The target was an Imm-5-like domain-containing protein from Spirochaetia, possibly a single domain of it. Its site combined two stretches of helix and loop, distant in sequence, and the binder was a 117-residue nanobody.

Target sequence: MDHHRQLMSWALAMTEHLIPYLSTSVDSLLLEALEIGKQWGEGSVGTGEAMGMSRSVHKHAQSVADPAYKLFCRAVGQAVATAHMADHSMGPVYYGRKLVTLLGMDADKELAWQLATLHELCPSLADGVVEALSEKGII

Starting nanobody: EVQLVESGGGLVQPGGSLTLSCAASGFTISTYFMAWYRQAPGKKRELVAFIKTDGWTQYMDSVKGRFTISRDNAKNSVYLQMNSLRAEDTAVYYCAALNSSTLKWSWGQGTLVTVSS

This is the structural model for those sequences.
Amino acid sequence: MDHHRQLMSWALAMTEHLIPYLSTSVDSLLLEALEIGKQWGEGSVGTGEAMGMSRSVHKHAQSVADPAYKLFCRAVGQAVATAHMADHSMGPVYYGRKLVTLLGMDADKELAWQLATLHELCPSLADGVVEALSEKGII
Amino acid sequence: EVQLVESGGGLVQPGGSLTLSCAASGFTISTYFMAWYRQAPGKKRELVAFIKTDGWTQYMDSVKGRFTISRDNAKNSVYLQMNSLRAEDTAVYYCAALNSSTLKWSWGQGTLVTVSS
């Protein structure tokens, strides 16, 4: 669970880092989802509650018209879904880079930040995760 | 109470330069991510550049190398140096502040930049 919690911390950090790109306020459901992900990492909520929140975010995303905000919602949902499967922590890399690219911002600079944060938060896992990201074609 | 006031907009020829300023009052910018957005007629408002509390910056691709965002926490102000201006840079430019704790935005009223021969 220690490695699993480190990957949740990474996923949440990457997702919150996307907020400055948004031109609108983050709605209360998404703020609650990010908090539930943090509480799961602290051991104060269970995986079932985190996954319930991830499903609510996915359902909310279906009604979002703005493409950039929809990608943000998907990054939030994937970040919280890390509670169930560690591989979901890579979702914010994928969705974050798509969001930054959609907005015509420097996606390579965002990726460099994401990978530096991986090494900071998950030092023993970082090389393996970079390999997995490459194998999945995310990077 | 919270206010962001942009200044420095105007009419400039292509290839010219302008410096936009944003003076904040009612709060201290030191804990805020600061941004410039712009909106051209008939287009959506778009992020031009932002600067984090630690000085990390991001620019839209079309302005990278021409525009520079900076902050002066002592003067409670944010700036956008715009060089090599082009007609497509014509827009109303908005200063914005993101509270990094509450994740809520505050917006200025905007300043018009017109790049025309």

At the start, residues from all three complementarity-determining regions (CDRs) gathered around target His17, Ile19, Pro20 and Tyr21, while CDR2 and the framework also reached the stretch from target Gly104 to Trp113. Numbering is sequential along each chain, not by an antibody scheme, and every substitution was in the nanobody. All structures and binding effects were computed, and only experiments could confirm them.

## Candidate 1

The substitution p.Lys52Leu replaced a CDR2 lysine that lay against target His17 and hydrogen-bonded to it. Predicted binding was much weaker than for the starting design, which remained the baseline. The variant could not be placed reliably. Leucine cannot make that hydrogen bond, which may have mattered in this sequence context.

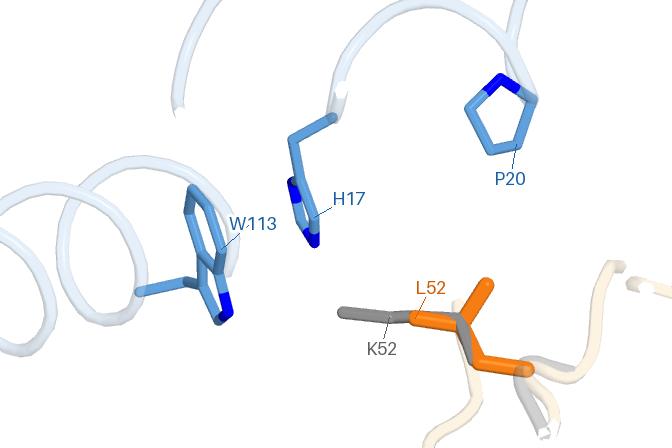
p.Lys52Leu overlaid on the earlier pose, with the old side chain gray, the new one orange, and target His17, Pro20 and Trp113 blue. Throughout, dashed lines are the polar contacts of just the one model drawn; only those that persist from model to model count as bonds in the text.

## Candidate 2

Here p.Phe33Met changed a CDR1 ring resting on target Pro20, and p.Lys104Glu reversed a CDR3 charge that only grazed target Ser25. The modelled interaction got stronger, and this became the baseline. Met33 and Glu104 kept the same partners. Elsewhere, binder Thr57 gained a hydrogen bond to target Lys109 and binder Tyr59 a backbone one to target Asp106, while binder Leu103 lost target Leu31. Neither substitution could be credited alone.

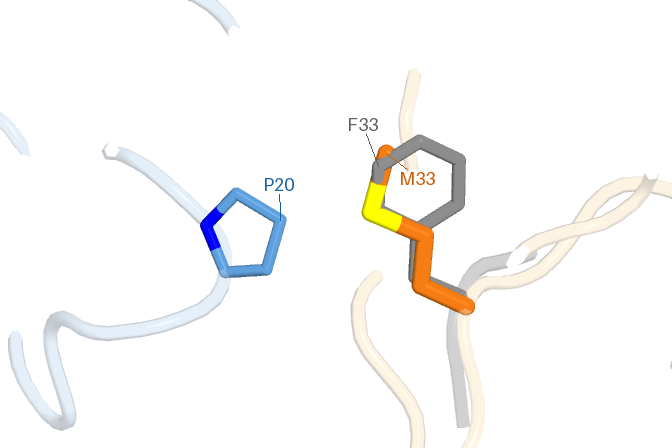
p.Phe33Met beside target Pro20.

## Candidate 3

In the baseline, CDR3 Trp105 covered target Pro20, Leu22 and Ser23 and hydrogen-bonded to the Leu22 backbone. Its substitution, p.Trp105Ser, was predicted to destabilize the complex greatly. Serine found no lasting partner, the nanobody shifted, and its Tyr37 came off target Ser23. The broad indole had probably anchored this edge of the interface.

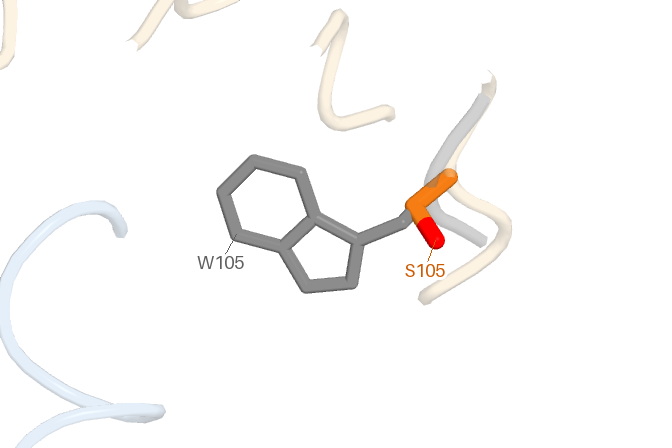
p.Trp105Ser, with the old binder superposed on the new pose.

## Candidate 4

Two CDR2 substitutions came together, p.Phe50Tyr and p.Gln58Met. Phe50 had sat on target Pro20 and Tyr21; Gln58 had touched target Tyr21, Met105 and Asp106, hydrogen-bonding to Tyr21 and the Asp106 backbone. The modelled interaction got far weaker, and no dependable pose emerged. Losing the amide's hydrogen bonds or burying a new hydroxyl could each have been responsible.

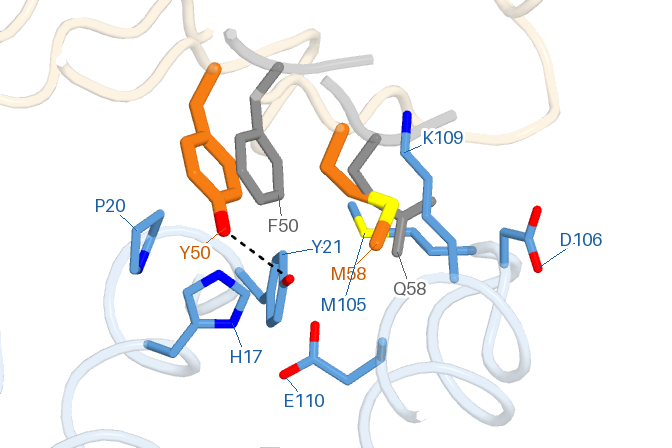
p.Phe50Tyr and p.Gln58Met among target Pro20, Tyr21, Met105 and Asp106.

## Candidate 5

With p.Met33Val, the CDR1 side chain on target Pro20 became short and branched. Predicted binding was much weaker. There was no trustworthy complex to inspect, but valine plausibly lacked the reach that let methionine or an aromatic ring meet the proline.

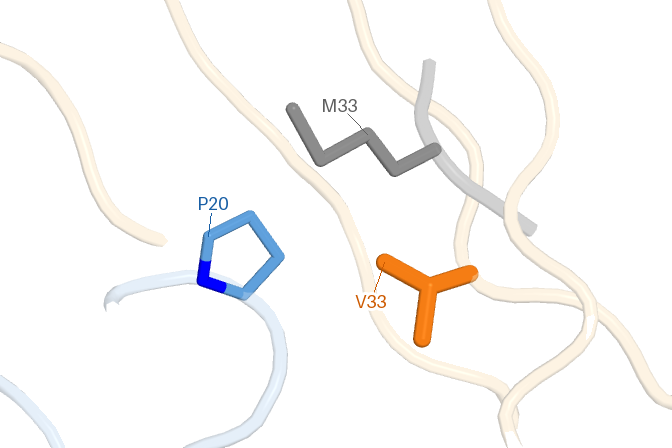
p.Met33Val next to target Pro20.

## Candidate 6

This candidate paired p.Trp56Gln, at a CDR2 ring spanning target His17, Lys109 and Trp113, with p.Leu98Val, at a CDR3 contact with target Ile19 and Pro20. The pair was predicted to destabilize the complex severely. The nanobody sat differently, with Gln56 merely brushing target Ser23 and Ser25, and Val98 skimming target Tyr21. Both changes removed nonpolar surface, which may have undone the original fit.

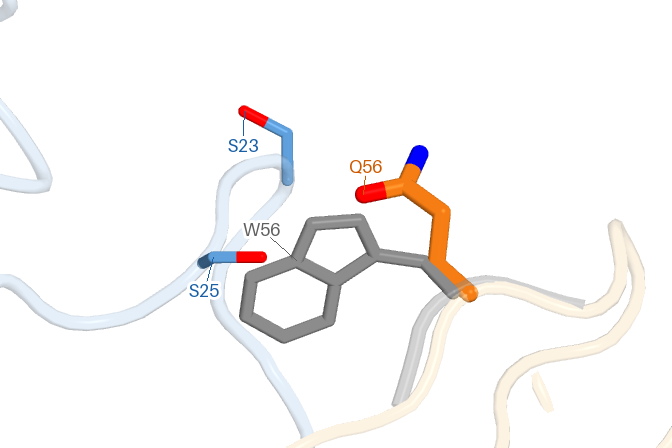
p.Trp56Gln near target Ser23 and Ser25, with the old binder superposed on the new pose.

## Candidate 7

Next, p.Lys52Ile accompanied p.Trp56Gln. Both old residues had contacted target His17, and the tryptophan also target Lys109 and Trp113. Predicted binding was far weaker, with no credible placement. Giving up a hydrogen bond and a large ring around the same histidine may have left it poorly held.

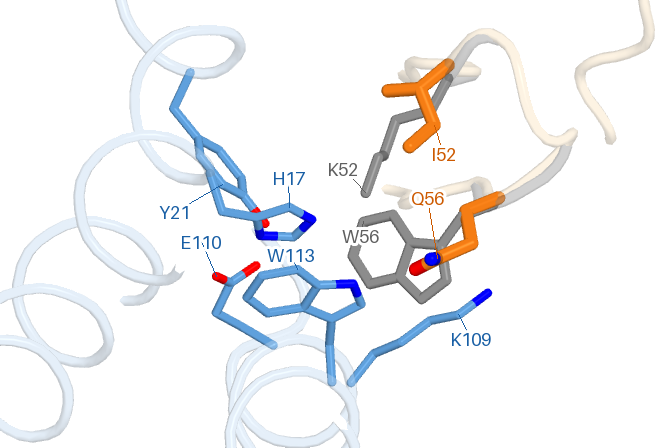
p.Lys52Ile and p.Trp56Gln overlaid on the earlier pose, near target His17, Lys109 and Trp113.

## Candidate 8

The substitutions were p.Tyr59Arg, p.Leu103Thr and p.Glu104Asn. In CDR2, Tyr59 had shared a backbone hydrogen bond with target Asp106; in CDR3, Leu103 had leaned on target Ile19 and Glu104 had just reached target Ser25. The modelled interaction got much weaker, and the pose was uncertain. A small polar threonine would be expected to suit Ile19 poorly, but the three effects could not be separated.

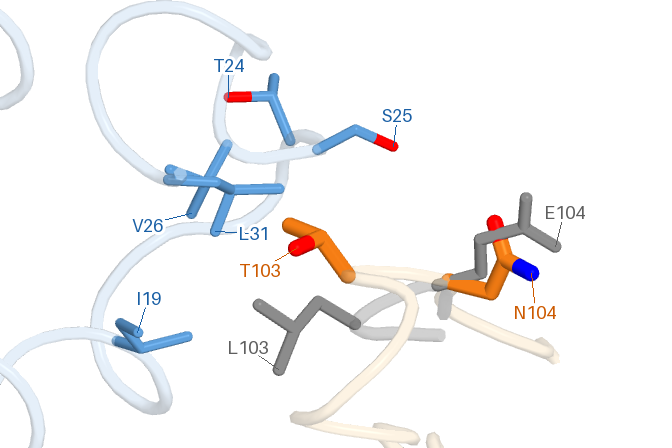
p.Leu103Thr and p.Glu104Asn overlaid on the earlier pose, near target Ile19, Ser25 and Leu31.

## Candidate 9

On its own, p.Tyr59Val altered the residue whose backbone bonded to that of target Asp106. It was predicted to destabilize the complex greatly, leaving no reliable structure. The contacts did not explain this, since valine has the same backbone groups. Branching at the beta carbon might have disturbed the local conformation.

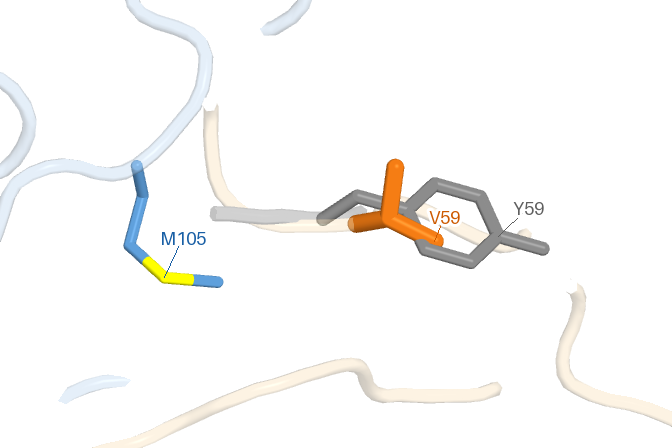
p.Tyr59Val overlaid on the earlier pose, beside target Met105.

## Candidate 10

Neighbours changed in p.Thr57Glu and p.Gln58Tyr. Thr57 had hydrogen-bonded to target Lys109, and Gln58 to target Tyr21 and the Asp106 backbone. Predicted binding was much weaker, and the arrangement was unresolved. Glutamate could in principle pair with the lysine, but a bulky tyrosine may not have fitted the glutamine's niche.

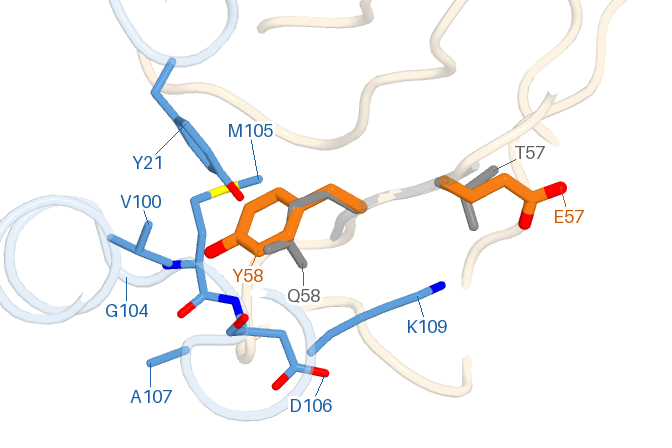
p.Thr57Glu and p.Gln58Tyr overlaid on the earlier pose, near target Tyr21, Asp106 and Lys109.

## Candidate 11

In CDR3, p.Leu103Tyr replaced a leucine that rested on target Ile19. The substitution was predicted to stabilize the complex and entered the baseline. Tyr103 kept Ile19 and also reached target Leu31, so the longer aromatic side chain probably covered this hydrophobic patch more fully.

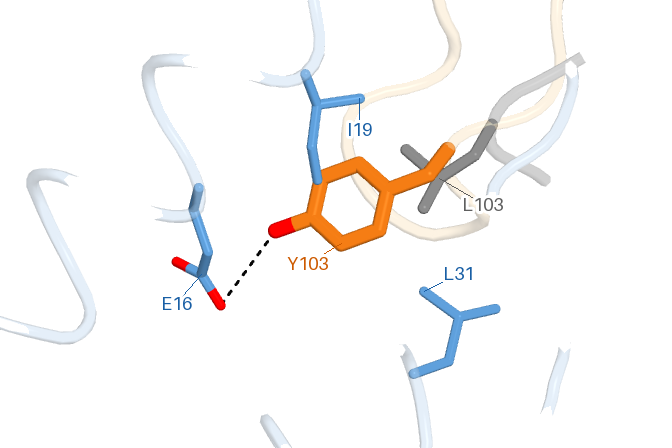
p.Leu103Tyr with target Glu16, Ile19 and Leu31.

## Candidate 12

The substitution p.Gln58Asn shortened the amide side chain lying among target Tyr21, Met105 and Asp106. Predicted binding was essentially unchanged, and the baseline kept glutamine. Asn58 preserved the hydrogen bonds to Tyr21 and the Asp106 backbone while packing against target Asp106 and Lys109, and binder Phe50 picked up target Met105. The amide seemed to matter more than the length.

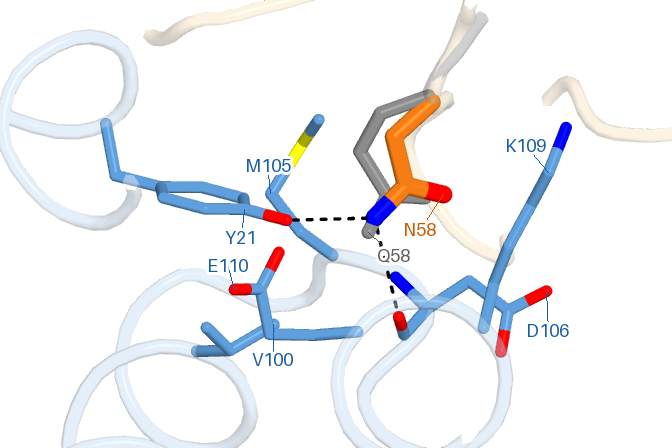
p.Gln58Asn among target Tyr21, Met105, Asp106 and Lys109.

## Candidate 13

This candidate combined p.Met33Tyr, p.Lys52Leu and p.Thr57Ser. Met33 had lain on target Pro20, while Lys52 and Thr57 had hydrogen-bonded to target His17 and Lys109, respectively. The modelled interaction got stronger, and all three were carried forward.

Tyr33 stayed on Pro20, Leu52 touched both His17 and Pro20, and Ser57 held Lys109 through its own backbone only. Binder Trp56 gained target Glu110. Binder Tyr59 lost its bond to target Asp106, but binder Asp61 no longer sat close to that like charge. Leu52 had been very costly alone, when residue 33 was phenylalanine, so its effect apparently depended on context. Perhaps Tyr33 and Leu52 enclosed the proline together.

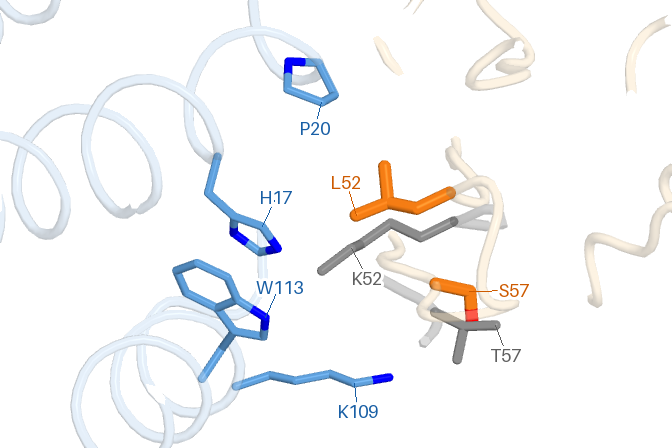
p.Lys52Leu and p.Thr57Ser with target His17, Pro20, Lys109 and Trp113.

## Candidate 14

Three aromatics changed through p.Tyr59Thr, p.Tyr103Trp and p.Trp105Phe. Tyr59 had only skirted target Gly104 to Asp106, and Tyr103 had covered target Glu16, Ile19 and Leu31. Trp105 had lain on target Pro20, Leu22 and Thr24, with hydrogen bonds to Leu22 and Ser25. Predicted binding was far weaker. The nanobody adopted another pose, with Trp103 on a patch including target Leu111 and Leu115, Phe105 on target Leu115 and His119, and Thr59 without a steady partner. The reshaped CDR3 probably no longer matched its original surface.

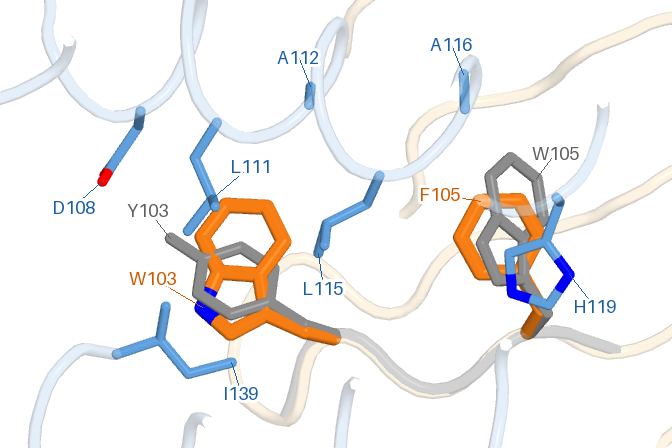
p.Tyr103Trp and p.Trp105Phe near target Leu111, Leu115 and His119, with the old binder superposed on the new pose.

## Candidate 15

With p.Trp56Asp, an acid replaced the ring lying across target His17, Lys109, Glu110 and Trp113. The modelled interaction got much weaker. Asp56 formed a salt bridge with Lys109, and binder Gln58 moved its packing from target Asp106 to that lysine. An ion pair apparently could not repay the loss of so much contact surface.

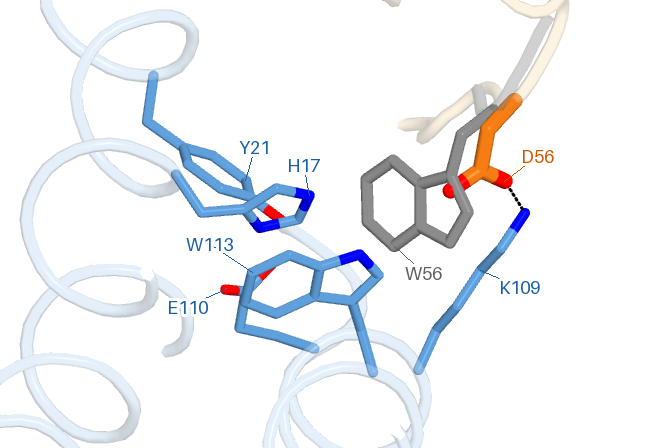
p.Trp56Asp facing target His17, Lys109, Glu110 and Trp113.

## Candidate 16

The substitution p.Tyr59Leu removed a ring in glancing contact with target Gly104, Met105 and Asp106. Predicted binding stayed about level, and the baseline was retained. Leu59 lightly touched Met105 and Asp106; binder Asp61 approached Asp106 again, and binder Tyr37 lost its bond to the target Leu22 backbone. The ring seemed dispensable here. Unlike valine, tried in an earlier baseline, leucine is unbranched at the beta carbon, which might explain the difference.

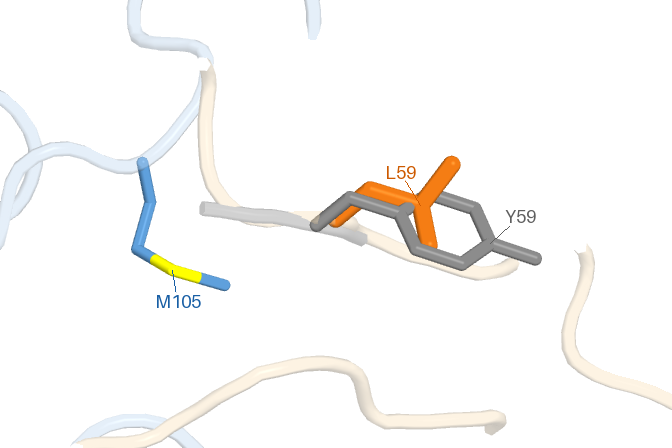
p.Tyr59Leu beside target Met105.

## Candidate 17

In p.Leu98Phe, the CDR3 side chain against target Ile19 and Pro20 grew larger. Predicted binding was weaker. Phe98 retained Ile19 but lost Pro20, suggesting that a flat, rigid ring followed this surface less well than leucine.

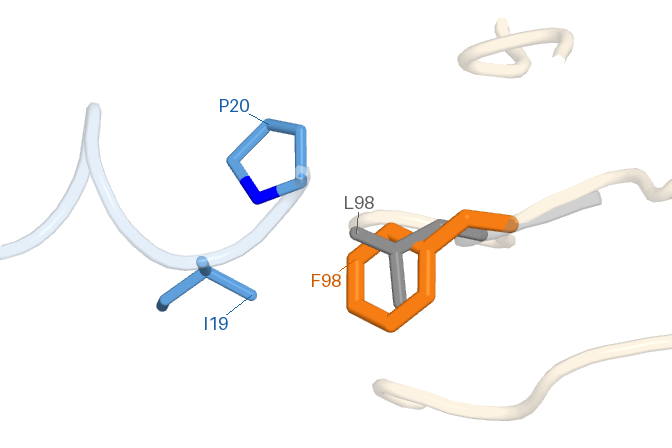
p.Leu98Phe with target Ile19 and Pro20.

## Candidate 18

Both p.Leu98Glu and p.Trp105Tyr affected partners of target Pro20. Leu98 had also touched target Ile19, and Trp105 had gripped the target loop from Leu22 to Ser25. Together they were predicted to destabilize the complex greatly, and no convincing pose was found. A charge against nonpolar residues, the loss of the indole's hydrogen bond, or both could account for this.

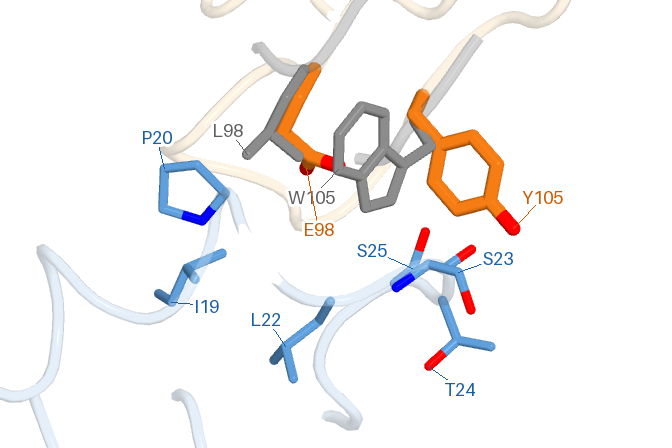
p.Leu98Glu and p.Trp105Tyr overlaid on the earlier pose, near target Ile19, Pro20 and Leu22.

## The resulting design

Candidate 13 was the best overall, with a confidently modelled interface and far stronger predicted binding than the start. Relative to that sequence it carried p.Phe33Tyr, p.Lys52Leu, p.Thr57Ser, p.Leu103Tyr and p.Lys104Glu.

Final nanobody: EVQLVESGGGLVQPGGSLTLSCAASGFTISTYYMAWYRQAPGKKRELVAFILTDGWSQYMDSVKGRFTISRDNAKNSVYLQMNSLRAEDTAVYYCAALNSSTYEWSWGQGTLVTVSS

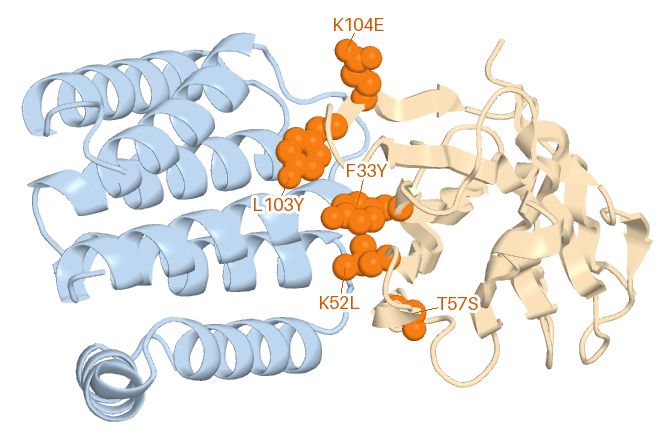
The whole final complex, with the target pale blue, the binder pale orange and the side chains differing from the start as orange spheres.

## What the predictions favored

The predictions favored a close, largely nonpolar enclosure of target Pro20, built from binder Tyr33, Phe50, Leu52, Leu98 and Trp105. Position 33 appeared to need reach, position 98 preferred leucine to phenylalanine, and Leu52 was favored only in the company of other substitutions. Aromatics held the flanks: binder Trp56 against target His17, Lys109 and Trp113, binder Tyr103 across target Ile19 and Leu31, and binder Trp105 along the target's Leu22 loop.

Toward target Tyr21 and Asp106, the models favored a hydrogen-bonding amide at binder position 58, either glutamine or asparagine. Framework Tyr37, Leu47 and Asp61 added contacts, as did a salt bridge from binder Lys64 to target Asp106, though none of these was varied.

The clearest changes to avoid in the binder were small polar replacements for Trp56 or Trp105 and valine at 33 or 59. Removing the amide at 58 or placing a charge at 98 also looked unfavorable, although those changes were only modelled alongside others.